Substitutions in a nanobody against a TetR/AcrR family regulator

The starting design is a 118-residue nanobody modelled against a TetR/AcrR family transcriptional regulator from Acidimicrobiales. All structures and outcomes here are computed predictions, not experimental measurements.

Target: MAGEQALPSTGSASERACEPVQPDTHDSILQRARDLFARQGYRGTSIRQLTSGLGLTPAALYYHFTGKEDVLAGVLAPMERDGETIIARMAQLEPTPEALREVLDRYFDLLARDIVAFRLVADDVDVQQSAVGQRLRAQARDLFAWLTGSAPEVEDRIRAAAAVGTIRLSLEQSGVEPDAHRDAIIGRALQIMTD

Starting nanobody: QVQLVESGGGLVQPGGSLRLSCAASGFTLGNPFVNWYRQVPGQGLEWVTSIDDEGDIYYADSVKGRFTVSRDNPKSTVSLQMNSLKPEDTGVYYCMAYDDDPNDPSHWGQGTQVTVSS

Structure prediction before any mutation:
């Protein structure tokens, strides 16, 4: 019997399930969900698909999660925590060139941790409509508000969008070692913001 | 509007029995995947049992042999028979239904209190 009591029970009078514990059944479900959500979309992924590819019963998922949206929240939790840290830091910063560099460095780190998870939030309409998706979009609005300042003109908004977009697209193109290109990517984003 | 309503909770002595029901209203059709959870004071939700859309049944180790779940599709109800109740079974019991339609999210009842105490 597995060492993690996260698994559904086995051996009832009518039914029995004894599932092996992989390193962490909770984390295995999240990893598979991340991959399936990215490949076929949030709406296109069923609970049965999440569990069958891991050799788990649906009950094993429900032991850990209360449903698909709870699984999604788990997939996106590291990104949400990173965003909370950025928001908290921005509240402590004066709007100087050094502060702008620091905020863009932290944003770079958020994307570099998991660009696949970021794409889920950016591109999947059903993820965007979820509770966790709405919280992440609120974080993005706070970041943009900080980058553009109060009462921004259209050009300020265009500049911020271009700078943020440059970081995202460059990371998608850099591939294997994003940190090797950090200074080049952030340098270009800073040029956009200061033009 | 889909609603689930739990009933059948109450106060019972250790070793006693209770039968909970989960009734659907506003639901139409299908055999939804139904779960029972319980909320023990000071803890998060604990999964208790499931009956899936194919009729397969699963139990948590802590209730196996004592609890029996069944479904009455004509009445759109799921019942949880709880025998040999222990003080540690005390909590608020929730039913939750999920069908495998991505557009039809999970539905939760309001909960029913079960208290096992001498």
């Amino acid at each position: 019997m597995a060492g993690e009591q996260a698994l559904p029970s086995t051996g009832s009078a009518s039914e029995r399930a004894c599932e092996p514990v992989q390193p962490d059944t909770h984390d295995s479900i999240l990893q598979r969900a991340r991959d399936l959500f990215a490949r076929q979309g949030y709406r296109g992924t069923s609970i049965r698909q999440l569990t069958s590819g891991l050799g788990l019963t649906p009950a094993a998922l429900y032991y850990h999660f209360t449903g698909k949206e709870d699984v999604l929240a788990g997939v996106l939790a590291p990104m949400e925590r990173d965003g909370e840290t950025i928001i908290a830091r921005m509240a402590q910063l004066e709007p100087t060139p050094e502060a702008l560099r620091e905020v863009l460095d932290r944003y770079f780190d958020l994307l570099a941790r998991d660009i696949v998870a970021f794409r889920l939030v950016a591109d999947d309409v059903d993820v965007q409509q979820s509770a966790v998706g709405q919280r992440l979009r609120a974080q993005a609005r706070d970041l943009f508000a900080w980058l553009t300042g109060s009462a921004p003109e259209v050009e300020d908004r265009i500049r911020a969008a271009a700078a943020v977009g440059t970081i995202r697209l460059s990371l998608e193109q850099s591939g294997v070692e994003p940190d090797a290109h950090r200074d080049a990517i952030i340098g270009r984003a800073l040029q956009i913001m200061t033009d | 509007q889909v609603q689930l309503v739990e009933s059948g909770g109450g106060l019972v002595q250790p070793g006693g029995s209770l039968r909970l029901s989960c009734a659907a209203s506003g639901f139409t059709l299908g055999n939804p995947f139904v779960n029972w959870y319980r909320q023990v004071p000071g803890q998060g939700l604990e999964w208790v049992t499931s009956i899936d859309d194919e009729g397969d049944i699963y139990y948590a180790d802590s209730v196996k042999g004592r609890f029996t779940v069944s479904r009455d599709n004509p009445k759109s109800t799921v019942s949880l028979q709880m025998n040999s109740l222990k003080p540690e079974d005390t909590g608020v019991y929730y039913c939750m239904a999920y069908d495998d339609d991505p557009n039809d999210p999970s539905h939760w009842g309001q909960g029913t209190q079960v208290t096992v105490s001498s």

Numbering runs sequentially along each chain, without an antibody scheme. The binder covers a patch of helices and loops around target Y62, which meets binder F33 and N35 (CDR1), W47 (framework) and M96 (CDR3). In the binder's framework, Y37 hydrogen bonds to the backbone of target Y62 and F65, and W108 rests against target T66. Binder D53 and D100 form salt bridges with target R48, and binder N103 hydrogen bonds to target R43. Each step modifies the parent, meaning the best design so far, and is compared with it.

Step 1 makes S50P in CDR2, which is predicted to be damaging. The serine only grazes target A59, yet the variant has no reliable placement on the target. Proline lacks a backbone NH and may disturb the strand that supports this binding face. The parent stays.

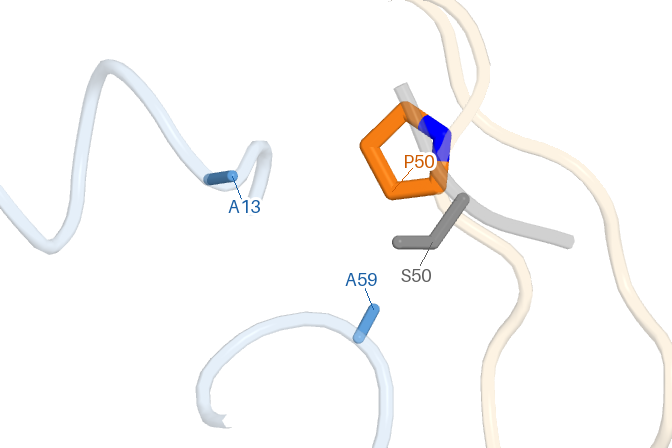
S50P near target A13 and A59, with the old side chain gray, the new one orange and target residues blue. Dashes in these pictures mark polar contacts in a single prediction; only those that persist from model to model count as bonds in the text.

Step 2, Y58M in CDR2, comes out behind in the prediction. The parent's tyrosine lies against target T57 and A59, while the methionine variant finds no convincing binding mode. A flat, rigid ring may cover these small side chains better than a flexible chain can. Tyrosine is kept.

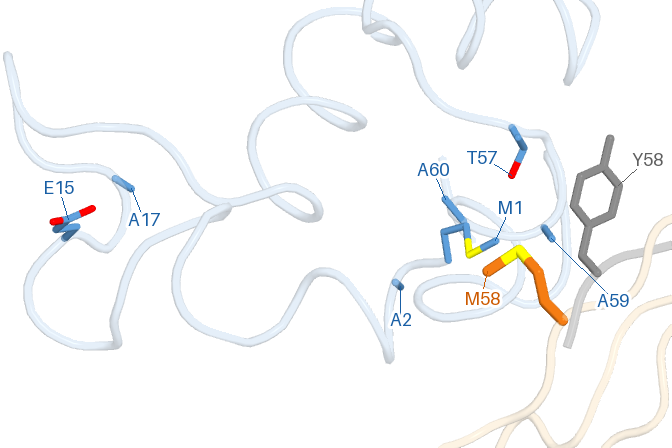
Y58M with target T57, A59 and A60 among the surrounding residues.

Step 3 combines I57L/D100L and is predicted to be damaging. Binder I57 in CDR2 has no lasting contact, but leucine at CDR3 position 100 removes the carboxylate that pairs with target R48. That loss could explain why the complex becomes uncertain, although the substitutions are not separated. Neither is kept.

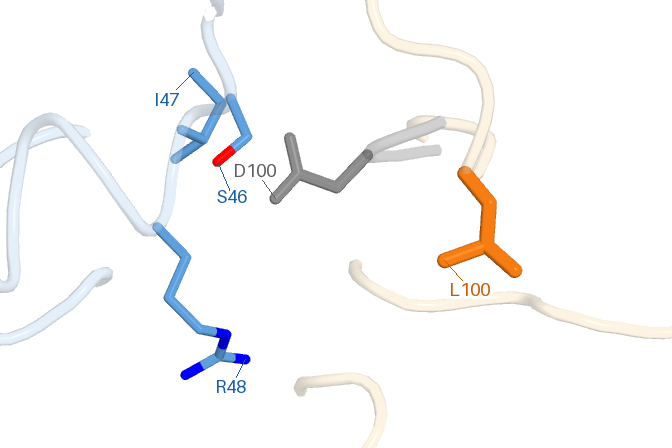
D100L beside target S46, I47 and R48.

In step 4, Y59N in CDR2 is predicted to be tolerated, with no real gain. The tyrosine brushes target S12, and the asparagine makes no consistent contact as the binder shifts. This peripheral contact seems dispensable, and the parent is unchanged.

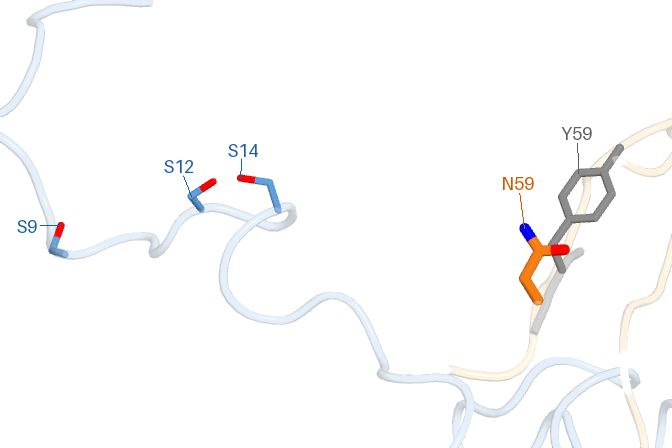
Y59N near target S9, S12 and S14.

Step 5 introduces F33H/N35L/S50T/Y98F, and the variant comes out behind in the prediction. In the parent, binder F33 meets target P58 and Y62, N35 meets target Y62, S50 skims target A59, and Y98 leans on target I47. With polarity and shape altered across this central surface, no dependable pose emerges. The cause cannot be narrowed to one substitution, and the set is dropped.

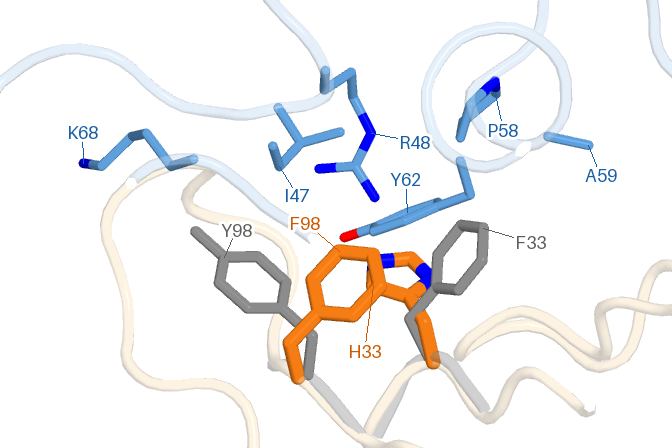
Y98F and F33H overlaid on the parent's pose, with target I47, R48, P58 and Y62 among the neighbours.

Step 6, F33G/N35Y/I57F/P102L, is predicted to be damaging. It strips one CDR1 side chain from target Y62 and enlarges another. Binder position 57 has no firm contact to lose, and P102 only grazes target R43 and K68. The variant cannot be placed with confidence, perhaps because the CDR1 surface no longer fits, and is discarded.

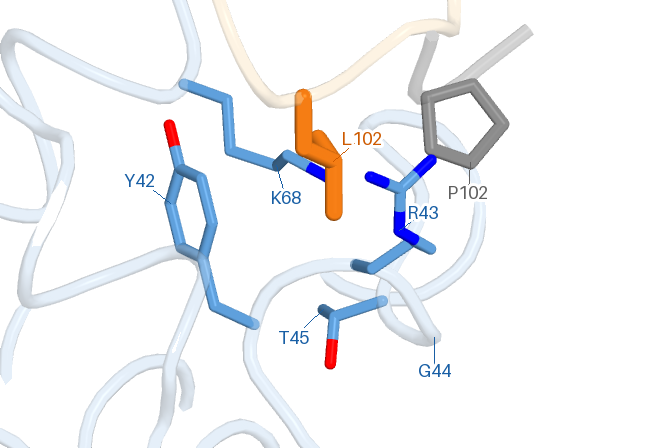
P102L overlaid on the parent's pose, near target R43, G44 and K68.

With N35D/D56E, step 7 falls behind the parent in the prediction. Binder D56 in CDR2 makes no regular contact, whereas N35 sits against target Y62. Aspartate has nearly the same shape as asparagine, so an enclosed negative charge at position 35 is a plausible reason for the unresolved pose. The pair is set aside.

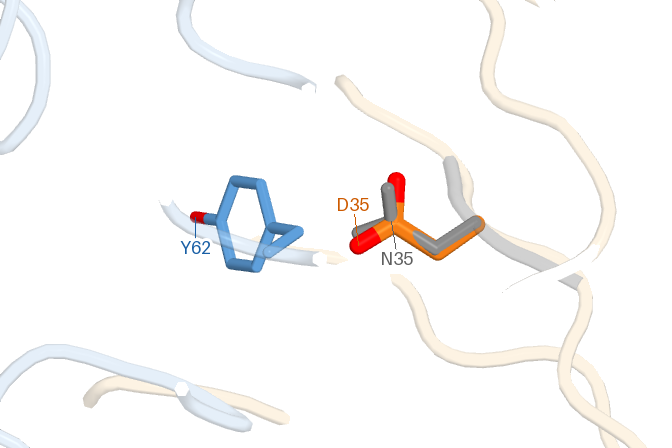
N35D overlaid on the parent's pose beside target Y62.

Step 8 pairs F33H/Y59S and comes out level in the prediction. The binder moves, histidine does not maintain the phenylalanine's contacts with target P58 and Y62, and serine gives up the faint contact with target S12. The contacts do not explain why this costs so little, but H33 alone now looks an unlikely cause of the step 5 result. The parent stays.

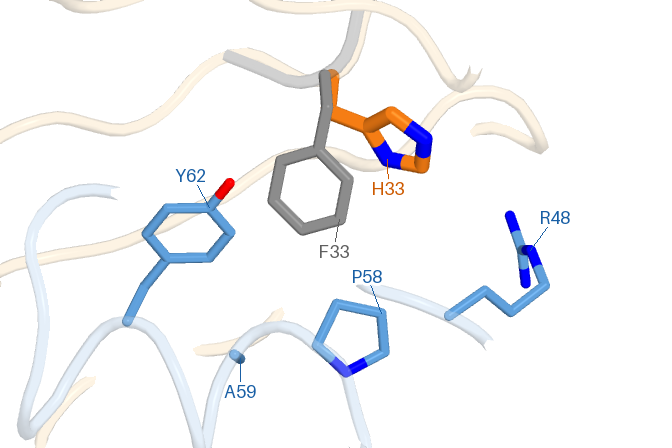
F33H among target R48, P58, A59 and Y62.

Step 9 makes D56E/I57T/Y59F/P102D, which is predicted to be advantageous. None of the new side chains holds a contact, and the light touches of binder Y59 on target S12 and binder P102 on target R43 and K68 disappear. The binder reseats, bringing its M96 against target T66 and its D100 against target S46, with a hydrogen bond from D100 to the target I47 backbone. Binder N103 loses its bond to target R43. The benefit appears indirect and cannot be assigned to one substitution. This variant becomes the parent.

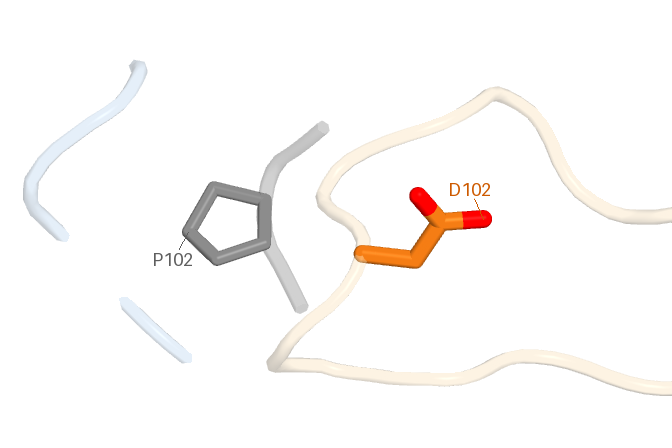
P102D with the earlier binder overlaid on the variant's pose and no target residue close enough to draw.

In step 10, Y98D in CDR3 comes out ahead in the prediction. The tyrosine lies on target I47, whereas the aspartate contacts target Y62 and hydrogen bonds to it. As the binder adjusts, its F33 picks up the contact with target I47. A carboxylate is a good acceptor for a tyrosine hydroxyl, so the likely gain is a specific bond to the central residue while I47 stays covered. D98 is carried forward.

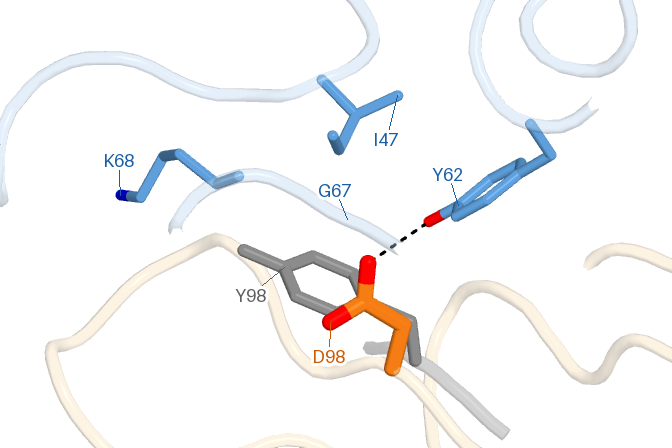
Y98D with target I47, Y62, G67 and K68.

Step 11, F33I/S50T, is predicted to be advantageous. Binder F33 by now spans target I47, R48, P58 and Y62, and isoleucine keeps only P58 and Y62. Threonine's extra methyl group may be what turns the serine's glancing contact with target A59 into proper packing. The binder resettles, with its N103 bonding to the target R43 backbone and its M96 leaving target T66. Compact branched side chains may fit this surface better, though their contributions are not separated. Both join the parent.

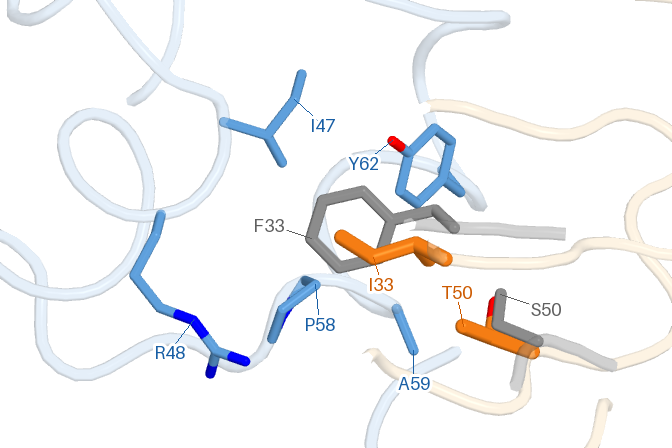
F33I and S50T facing target I47, R48, P58, A59 and Y62.

Step 12 tries N35W/D100Y and comes out far behind in the prediction. In the parent, binder N35 abuts target Y62, and D100 hydrogen bonds to the backbone of target I47 and R48. Large rings could crowd both sites, and tyrosine cannot reproduce a carboxylate's bonding. The variant has no credible pose and is not kept.

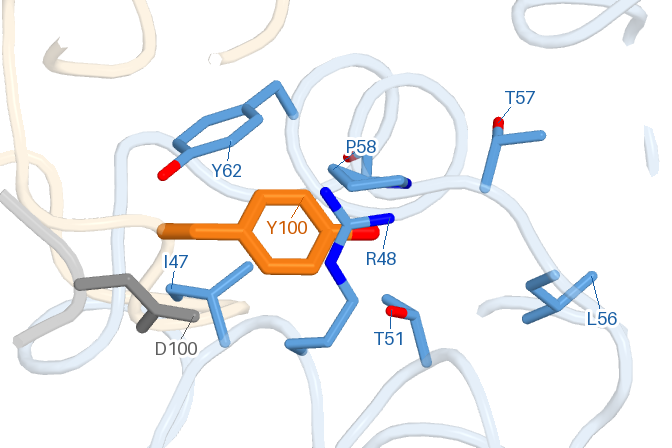
D100Y overlaid on the parent's pose, with target I47, R48 and P58 among the nearby residues.

For step 13, D100E is predicted to be tolerated, without a clear advantage. Glutamate preserves the bonds to the backbone of target I47 and R48 and adds one to target S46, while a shift returns binder M96 to target T66. These backbone groups lie at the start of a helix, where free NH groups typically welcome a carboxylate. Either length seems to serve, and D100 stays.

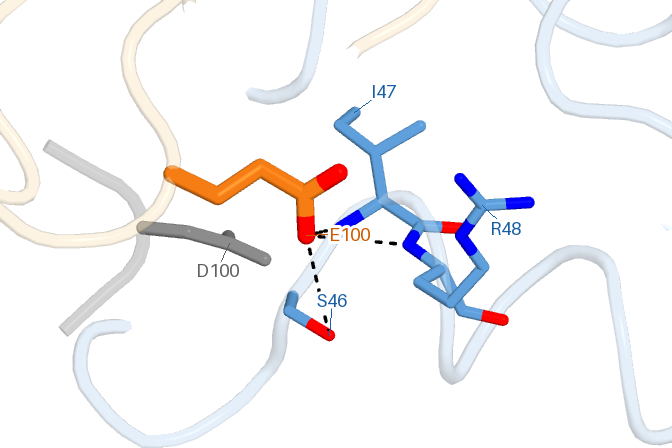
D100E next to target S46, I47 and R48.

Step 14, N103G in CDR3, makes little difference in the prediction. The asparagine lies along target R43 and hydrogen bonds to its backbone and to target K68. After a shift, glycine bonds to R43 through its own backbone, which may compensate for the missing side chain. The parent retains N103.

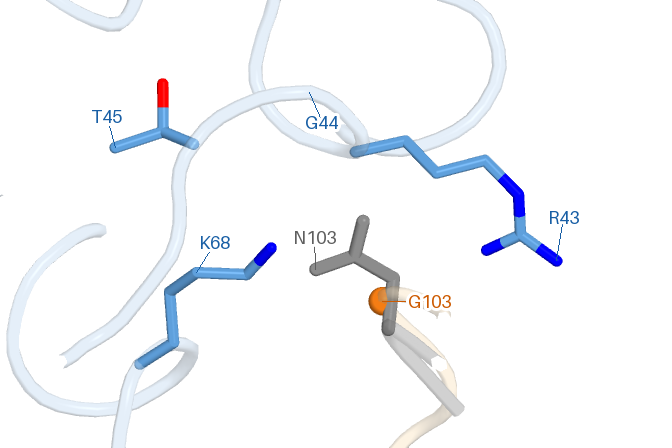
N103G beside target R43, G44, T45 and K68.

Step 15 makes N35M alone, and it is predicted to be severely damaging. Methionine still contacts target Y62, and the repositioned binder even gains contacts from its M96 and S106 to target T66, so the contacts do not explain the penalty. Together with the earlier leucine, tyrosine, tryptophan and aspartate variants, this suggests a site suited to a small, neutral, polar side chain. Only methionine is tested in isolation, however. N35 stays.

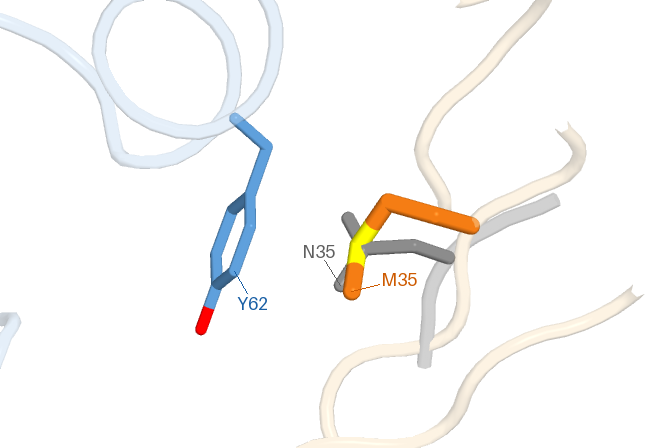
N35M against target Y62.

In step 16, D53E in CDR2 comes out even with the parent in the prediction. The salt bridge to target R48 survives a change in the binder's position. The flexible arginine can probably accommodate either acid, and D53 is retained.

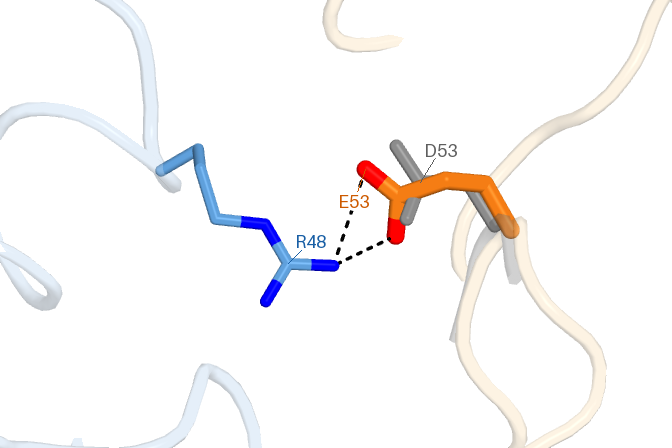
D53E near target R48, with the parent overlaid on the variant's pose.

Step 17 combines M96I/S106T in CDR3 and is predicted to be damaging. Isoleucine does not keep the methionine's contact with target Y62, and threonine loses the serine's slight contact with target T66 and G67. The binder also moves, and its N103 releases the target R43 backbone. Methionine's longer reach may matter, though either substitution could contribute. The parent stays.

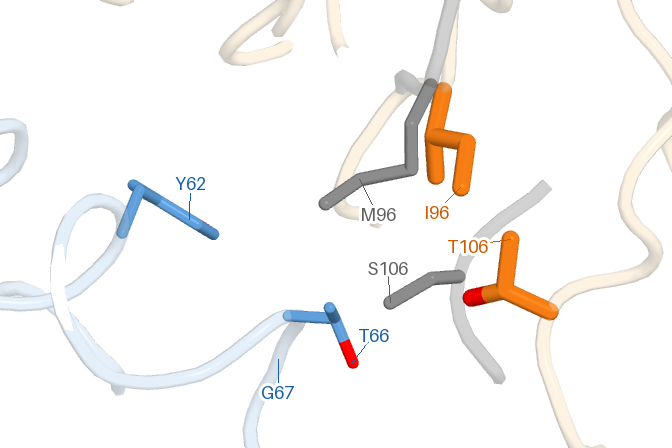
M96I and S106T with target Y62, T66 and G67.

The best design is the one from step 11, carrying F33I/S50T/D56E/I57T/Y59F/Y98D/P102D. It comes out far ahead of the start in the prediction, with a confidently modelled interface.

Final nanobody: QVQLVESGGGLVQPGGSLRLSCAASGFTLGNPIVNWYRQVPGQGLEWVTTIDDEGETYFADSVKGRFTVSRDNPKSTVSLQMNSLKPEDTGVYYCMADDDDDNDPSHWGQGTQVTVSS

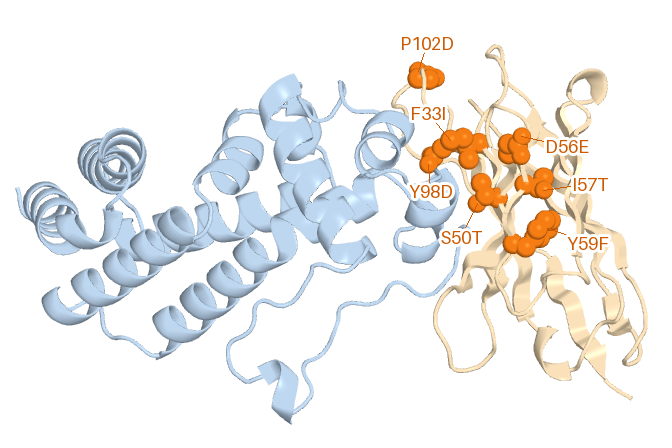
The final complex, with the target pale blue, the binder pale orange and side chains that differ from the start as orange spheres.

The predictions favor a binder that closely surrounds target Y62. Binder I33, W47 and M96 supply nonpolar surface, N35 a small neutral amide, and D98 a hydrogen bond acceptor. Binder Y37 bonds to the neighbouring target backbone and joins W108 against target T66. Target T57 and A59 appear to want an aromatic ring at binder position 58, with binder T50 also fitting against A59.

Around target S46, I47 and R48, the predictions favor acids at binder positions 53 and 100, the first for a salt bridge and the second for backbone hydrogen bonds. Aspartate or glutamate serves at either. Binder positions 59 and 103 are more forgiving. The changes to avoid are proline at binder position 50 and methionine at 35 or 58. Less certainly, because they appear only in combinations, so are other bulky or acidic residues at 35, loss of the acid at 100, and isoleucine at 96.